How do you grip a protein surface that is both oily and acidic? Our site, on a DUF1904 domain-containing protein from Bacillota, sets tryptophan, phenylalanine and proline rings among negatively charged side chains. A binder has to cover the rings without stranding those charges away from water.

Here is the target: MPQITVKGFTDQQMKNVTPALGQKLSAAIGCPEDWLIFELVPTTFYAGGQQTAGFPIIEVSWFDRTDEVREEVAAILRDTAFELGYTLVQVIFTTLQPDRFYEFEA

And here is our starting binder, a nanobody: QVQLVESGGGLVQAGGSLRLSCAASGSTFSTLYIGWYRQAPGKQRDFLAVITTRGRTSYADSVKGRFTISRDNAKNTAYLQMNSLKVEDTAVYYCAAFRTRMMAPEYWGQGTQVTVSS

In silico complex, binder last:
């Protein structure tokens, strides 16, 4: 599964989109749907000393995937933002390093 | 390095059952997550089920209630019990292994054919 962080959405938008988004991403990535957790980071945007509306920024951190999977995930996230009425969205992928990642399970 | 070998595939009538096995060699099996996937001709490989190192399981919606993943660490083997099989379950079935939930599967078996006839 990836780590998915969303900036620029509202709480209500997250609640509305994550059921279908989880299903689509689970199919594209090949991971269990219940492993997908979406993190909302409340964000205030500034330009030129003023608050601005900004735009959604979606960050995906994962270990290596094929270009095809990455492009499919980016398209799913783009379409989700556009369906909410945004006209600009950034999708950023970060490749994790295996020797810098720890996961512990009790 | 891990090597995985699937077995137990074959021809079965719709409504029937099969049990697939995934035997692992070459590494400590108990430290790996084990997943099952399938691929029909001309389609993408689909996720079916996964079992963690602690035995927790997750399933794709298409197989919940019909398929059960399990593992026997003493035998270095994982299993997929498939019940109530449908013609649409016809595919090559692959087991896969990986170290963490965040990683893509790192090791794949060669696959075993399952054919469900009506």
């Amino acid at each position: 599964m990836p780590q998915i962080t969303v900036k620029g959405f509202t709480d209500q938008q997250m609640k509305n989109v994550t059921p279908a988004l989880g299903q689509k991403l689970s199919a594209a990535i090949g991971c269990p749907e219940d492993w997908l957790i979406f993190e909302l980071v409340p964000t205030t945007f500034y330009a030129g000393g003023q608050q601005t509306a900004g735009f959604p920024i979606i960050e995906v951190s994962w270990f290596d995937r094929t270009d095809e999977v990455r492009e499919e995930v980016a398209a799913i996230l783009r379409d989700t933002a556009f369906e909410l009425g945004y006209t600009l969205v950034q999708v950023i992928f970060t490749t994790l390093q295996p020797d810098r990642f720890y996961e512990f399970e009790a | 390095q891990v090597q995985l070998v699937e077995s137990g595939g074959g021809l079965v009538q719709a409504g029937g059952s099969l049990r697939l096995s995934c035997a692992a060699s070459g590494s400590t099996f108990s430290t790996l997550y084990i997943g099952w996937y399938r691929q029909a001709p001309g389609k993408q490989r689909d996720f079916l089920a996964v079992i963690t190192t602690r035995g927790r399981t997750s399933y794709a919606d298409s197989v919940k209630g019909r398929f059960t993943i399990s593992r026997d660490n003493a035998k270095n083997t994982a299993y997929l019990q498939m019940n109530s099989l449908k013609v649409e379950d016809t595919a090559v079935y692959y087991c896969a292994a990986f170290r963490t939930r965040m990683m893509a599967p790192e090791y794949w078996g060669q696959g075993t054919q399952v054919t469900v006839s009506s």

All structures and outcomes here are computed rather than measured, with each change judged by its predicted interface. Residues are numbered sequentially along each chain, not by an antibody convention. Every round starts from the best design so far, which we call the parent sequence.

## Round 1: I34M

We begin in the binder's CDR1 with I34M, where isoleucine has no lasting contact with the target. Given this substitution, the binder will likely bind no differently. Methionine finds no partner either, which may be why, and we keep isoleucine.

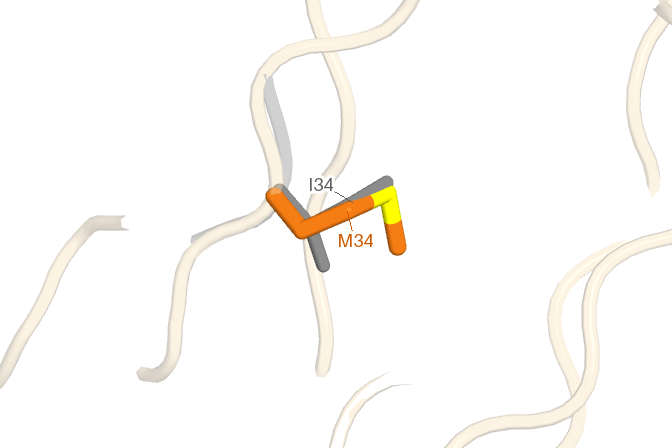
Binder substitution I34M, with the old side chain gray and the new one orange; target residues, blue in other close-ups, are too distant to appear. In every panel, a dashed line is a polar contact in that particular model; the text follows the consensus of the predictions, so the two can differ.

## Round 2: M102R and A104P

Now we try M102R and A104P in CDR3. M102 nestles among target M1, P2, Q3, F63 and F101, while A104 rests against target R65. After both substitutions, predicted affinity is level with the parent sequence. R102 keeps most of methionine's neighbors, and P104 still meets R65. Arginine's long hydrocarbon stem can plausibly stand in for methionine. Neither change is kept.

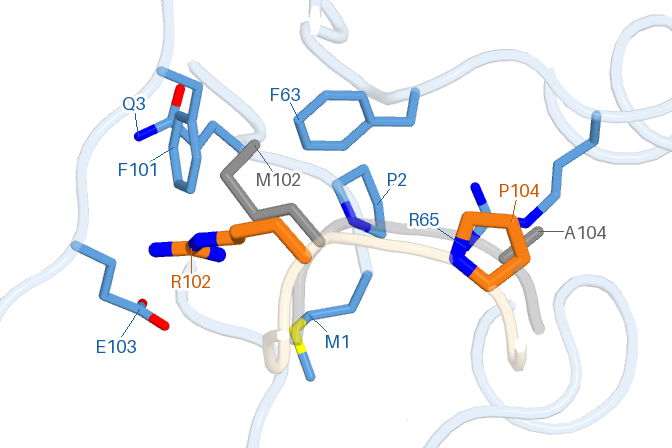
M102R and A104P beside target M1, Q3, F63, R65 and F101.

## Round 3: R99P and T100P

R99P and T100P put consecutive prolines into CDR3, where R99 grazes target P98 and T100 lies against target F101. In predicted binding, this variant underperforms the parent sequence. It cannot be placed reliably on the target. Perhaps the prolines restrict the loop's shape, though either could be responsible.

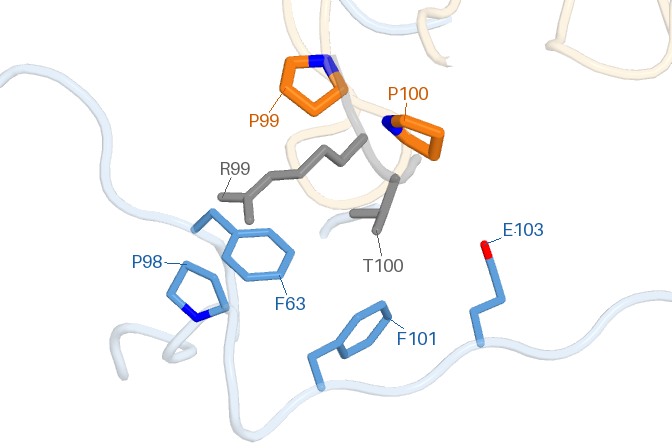
R99P and T100P with target F63, P98, F101 and E103.

## Round 4: R56E and R101K

Next come R56E and R101K. In CDR2, R56 forms a salt bridge with target E105. In CDR3, R101 forms another with target E103, leans on target W35 and bonds backbone to backbone with target M1. The pair is predicted to leave the binder about as able to bind. E56 disengages, while K101 keeps M1 and W35, suggesting that neither salt bridge is essential. The parent sequence stands.

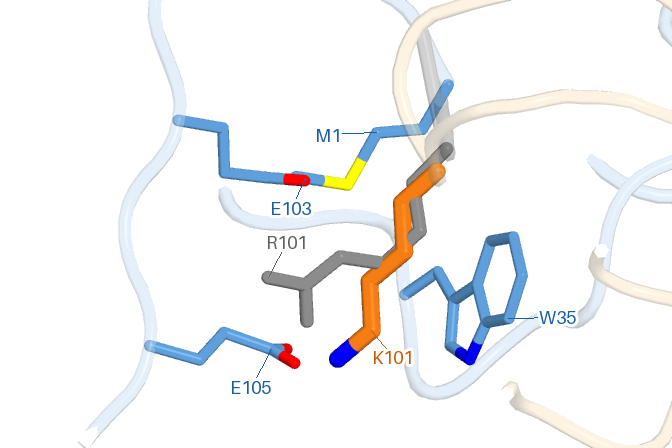
R101K among target M1, W35, E103 and E105.

## Round 5: S58Q and R101P

Take S58Q with R101P. S58, in CDR2, touches target P32 and hydrogen-bonds to target W35, the ring that binder R101 also contacts. This variant is expected to bind less avidly than the parent sequence. No dependable bound arrangement emerges. Proline removes a backbone hydrogen-bond donor, but this pair cannot tell us whether that matters.

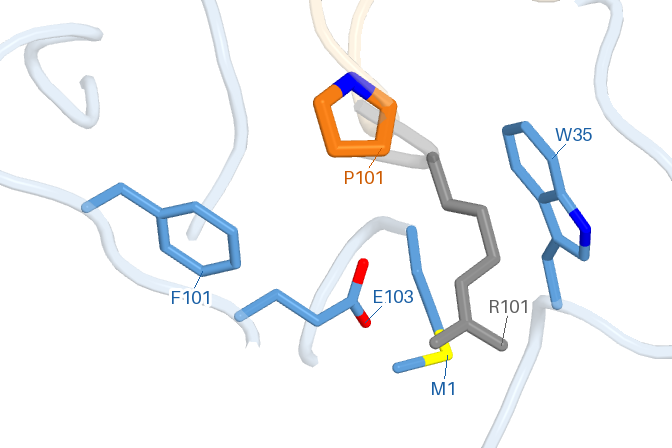
R101P with target M1, W35, F101 and E103.

## Round 6: S58Q

Here is S58Q alone, replacing the serine beside target P32 and W35. With just this substitution, the binder is predicted to bind worse. Its placement is again uncertain, so contacts offer no explanation. Glutamine is enough to cause a loss, possibly because a flexible amide is a poor partner for those rings.

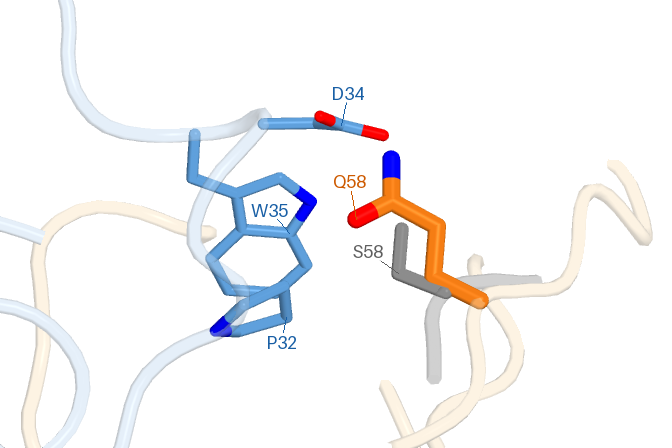
S58Q beside target P32, D34 and W35.

## Round 7: R56S and P105D

R56S removes the arginine that reaches target E105 and A106, and P105D replaces a CDR3 proline with no regular partner. After these substitutions, the binder shows a predicted gain in affinity over the parent sequence.

S56 makes no lasting contact, and D105 only brushes target P98. Elsewhere a few contacts go, but hydrogen bonds to the target's backbone appear, from binder R54 to A106 and from binder R99 to P98 and F101. The benefit may therefore be indirect, through resettled loops. We carry both substitutions forward.

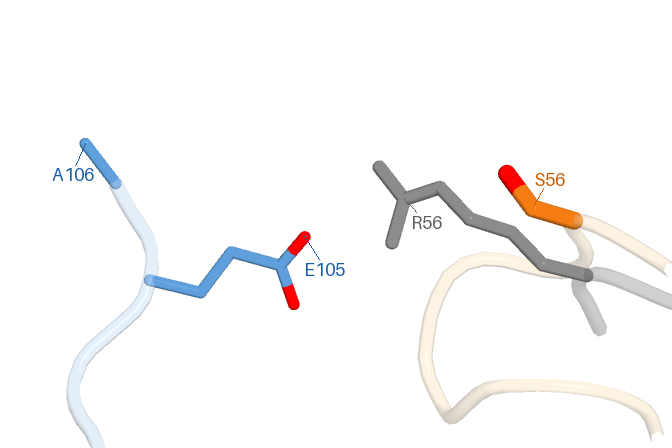
R56S near target E105 and A106.

## Round 8: F98Y and M103V

In CDR3, F98Y adds a hydroxyl to a ring lying against target W35, and M103V shortens a side chain now touching target C31. This variant's modelled binding falls far below that of the parent sequence, and no trustworthy complex emerges. A buried hydroxyl could be costly, as could valine's branching near the backbone.

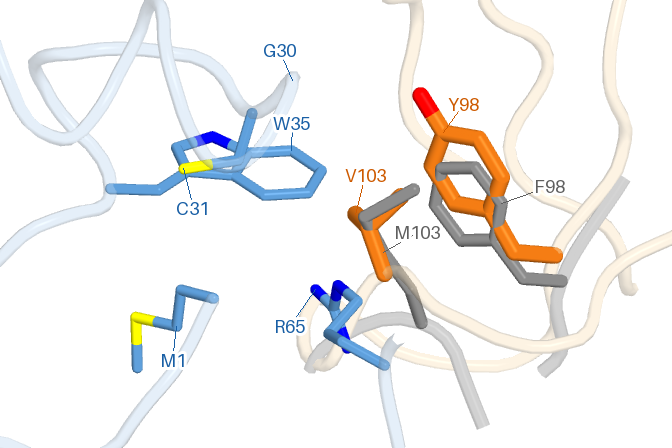
F98Y and M103V with target M1, G30, C31, W35 and R65.

## Round 9: R54F and R101D

R54F and R101D remove two arginines. R54, in CDR2, contacts target E105 and A106, while R101 lies along target W35 and E103. Together they are predicted to leave the binder far less able to bind. The new contacts are uncertain, but aspartate may be repelled by this acidic patch, and losing R54 may add to the cost.

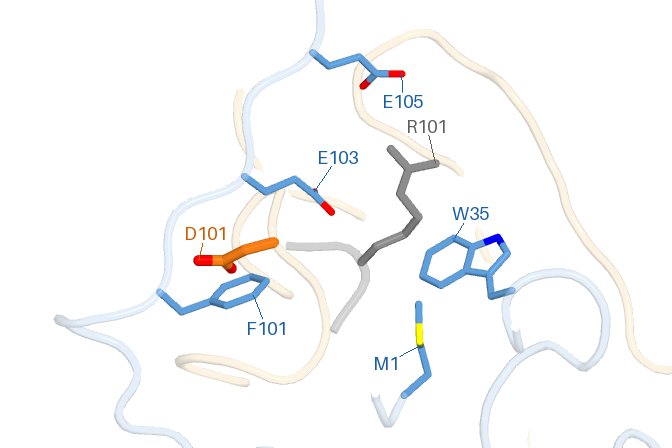
R101D, laid onto the earlier design's pose, with target M1, W35, E103 and E105.

## Round 10: R101M and M102S

R101M and M102S alter neighbors: R101 beside target W35 and E103, and M102 among target M1, P2, Q3, F63, L96 and F101. We expect this variant to bind less avidly than the parent sequence. M101 preserves arginine's contacts, but S102 nestles against only F63 and F101. That points toward lost packing at binder position 102, without isolating it.

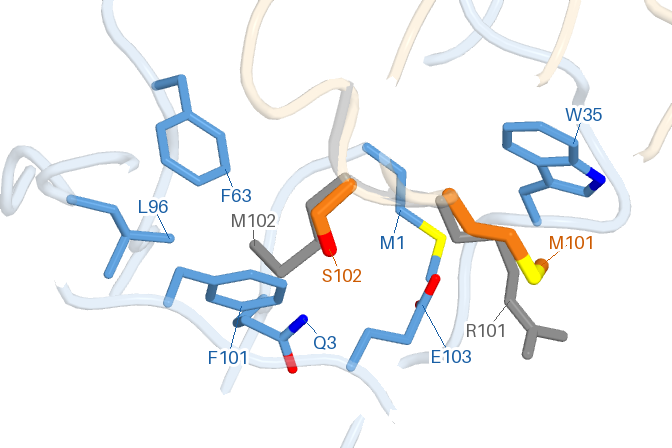
R101M and M102S among target M1, Q3, W35, F63, L96, F101 and E103.

## Round 11: S58D and R101N

Consider S58D with R101N. S58 now hydrogen-bonds to target D34, and R101 still meets target W35 and E103. Given this pair, the binder is predicted to bind far worse. We have no reliable geometry, but D58 would put a negative charge near D34, and asparagine may be too short to cover W35.

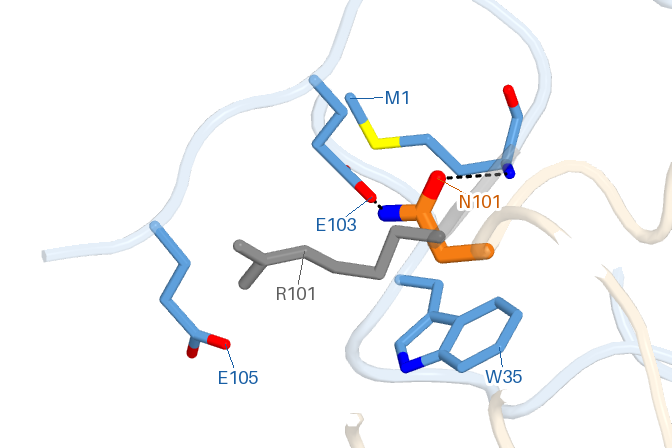
R101N with target M1, W35, E103 and E105.

## Round 12: F98L and D105N

F98L replaces the ring against target W35, and D105N neutralizes the aspartate skimming target P98. After these changes, the binder shows a computed loss in affinity relative to the parent sequence. L98 scarcely reaches W35, N105 grazes target G30, and binder R99 loses its hydrogen bonds to the target's backbone. Poorer ring packing, a shifted loop or both could explain it.

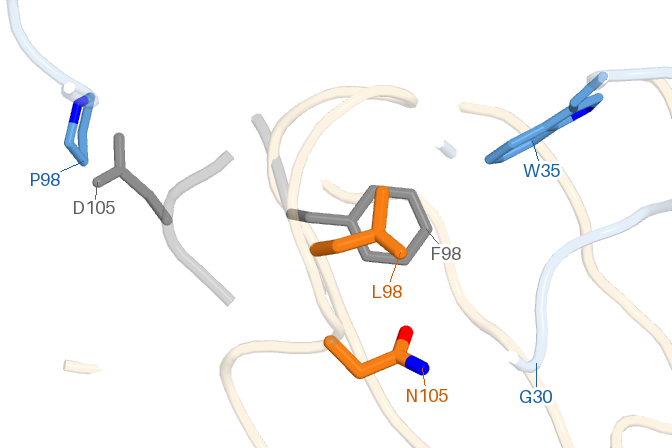
F98L and D105N with target G30, W35 and P98.

## Round 13: T52S

T52S takes a methyl group from a CDR2 residue at the very edge of target W35. The variant's predicted binding parallels that of the parent sequence. Serine loses that faint contact, which apparently contributes little, and threonine stays.

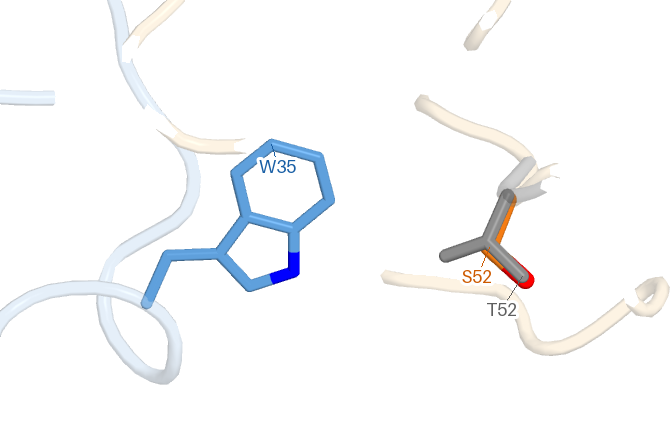
T52S near target W35.

## Round 14: T100G

T100G removes a CDR3 side chain resting against target F101 and E103. This is predicted to leave the binder better able to bind. Glycine itself hardly meets E103, but binder Y37 settles against target G30 and binder A104 against target F101. The backbone bond to target M1 also shifts from binder M102 to R101. Glycine's flexibility may let the loop seat more comfortably, and it joins the parent sequence.

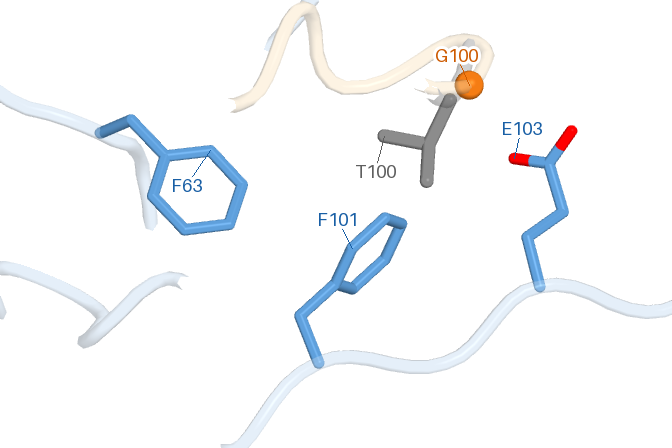
T100G beside target F63, F101 and E103.

## Round 15: M102S

Now M102S comes alone, replacing the methionine that touches target P2, Q3, F63, L96 and F101. The variant is expected to bind less avidly than the parent sequence. S102 hydrogen-bonds to target M1 and E103, but keeps only F101 of its former neighbors. The new polar bonds apparently cannot repay the lost packing.

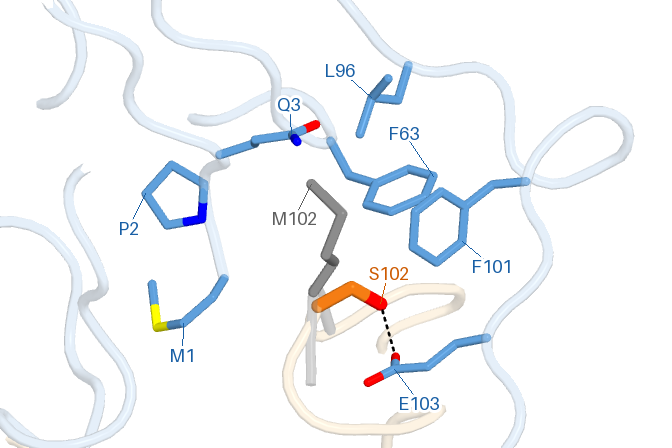
M102S among target M1, P2, Q3, F63, L96, F101 and E103.

## Round 16: R101Y

R101Y puts an aromatic ring where arginine meets target M1, W35 and E103. Given tyrosine here, the binder is predicted to bind worse. Y101 makes the same contacts, so they do not explain the loss. Since lysine is tolerated in round 4, positive charge near this acidic surface may be what counts.

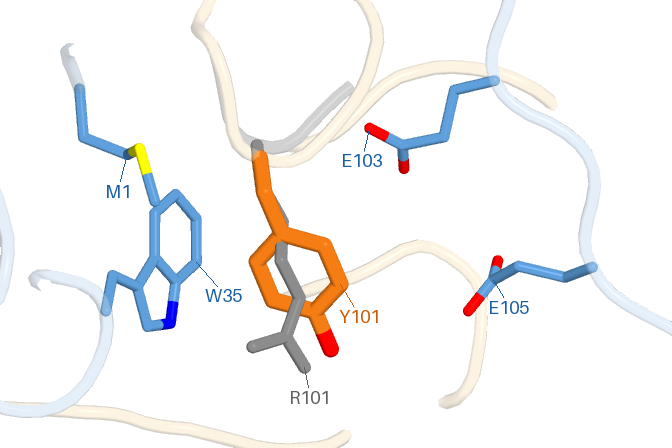
R101Y among target M1, W35, E103 and E105.

## Round 17: V50Q and D105P

V50Q changes a CDR2 valine seated against target P32 and W35, while D105P restores the original proline where aspartate now touches target P98. After both, the binder shows a large predicted loss in affinity, with no convincing bound position. The starting design accommodates P105, so suspicion leans toward polar glutamine on a nonpolar patch, though neither change is tested alone.

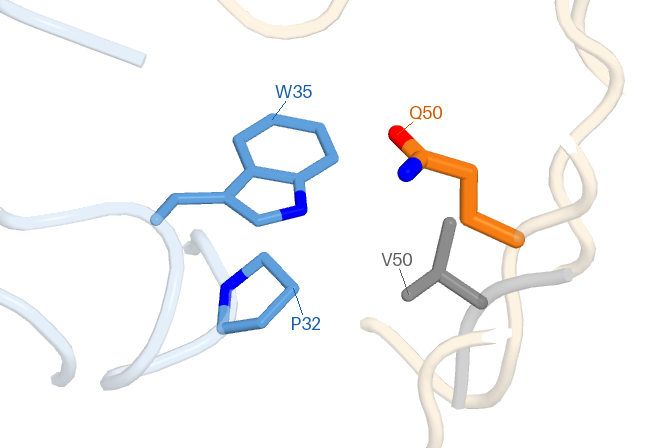
V50Q beside target P32 and W35.

## Round 18: S58W and A104K

S58W and A104K enlarge two small residues. S58 touches target P32 and hydrogen-bonds to target D34, while A104 contacts target F63 and F101. In modelled binding, this variant outperforms the parent sequence.

W58 spreads across target P32, D34 and W35. K104 lies along target F63 and P98 and hydrogen-bonds to the backbone of P98 and F101. A broad ring may suit position 58 where glutamine does not, and lysine offers both a nonpolar stem and a bonding tip. We cannot divide the credit, and both are kept.

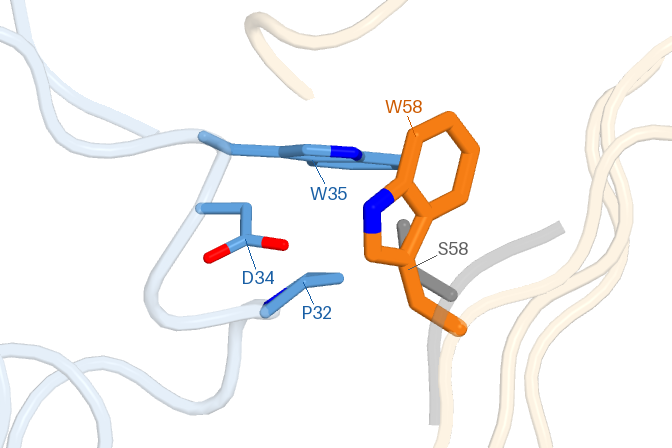
S58W beside target P32, D34 and W35.

## What this target asks of a binder

The best design carries R56S, S58W, T100G, A104K and P105D. It is predicted to bind far better than the start, with moderate confidence in its modelled interface.

Here is its sequence: QVQLVESGGGLVQAGGSLRLSCAASGSTFSTLYIGWYRQAPGKQRDFLAVITTRGSTWYADSVKGRFTISRDNAKNTAYLQMNSLKVEDTAVYYCAAFRGRMMKDEYWGQGTQVTVSS

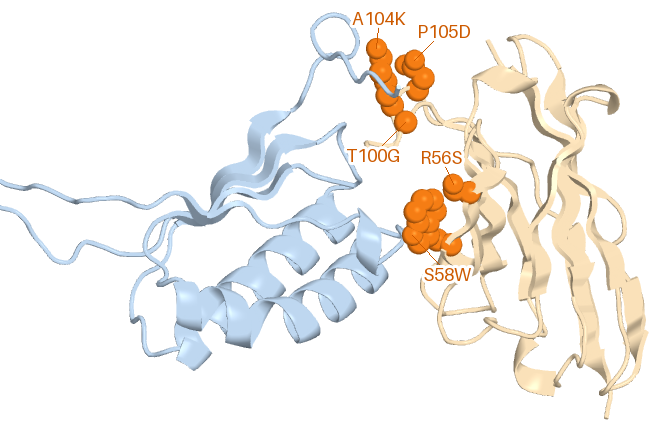
The whole final complex, with the target pale blue, the binder pale orange and side chains that differ from the start as orange spheres.

The predictions favor nonpolar cover over target G30, C31, P32 and W35, supplied by binder Y33, Y37, F47, V50, W58 and F98. In CDR3, they favor a long, positive side chain at 101 and a long one at 102 that reaches target F63 and F101, with the loop's backbone bonded to target M1. They also favor glycine at 100 and, alongside W58, lysine at 104 to engage the target's backbone. Serine at 56 and aspartate at 105 are favored as a pair, despite little direct contact.

They argue against glutamine at 58, tyrosine at 101 and serine at 102. Less certainly, because the changes come in pairs, they discourage acids at 58 or 101, a polar residue at 50, prolines at 99 and 100, and replacing F98. Acidic as this site is, the predictions favor covering its rings and bonding to its backbone over preserving any one salt bridge.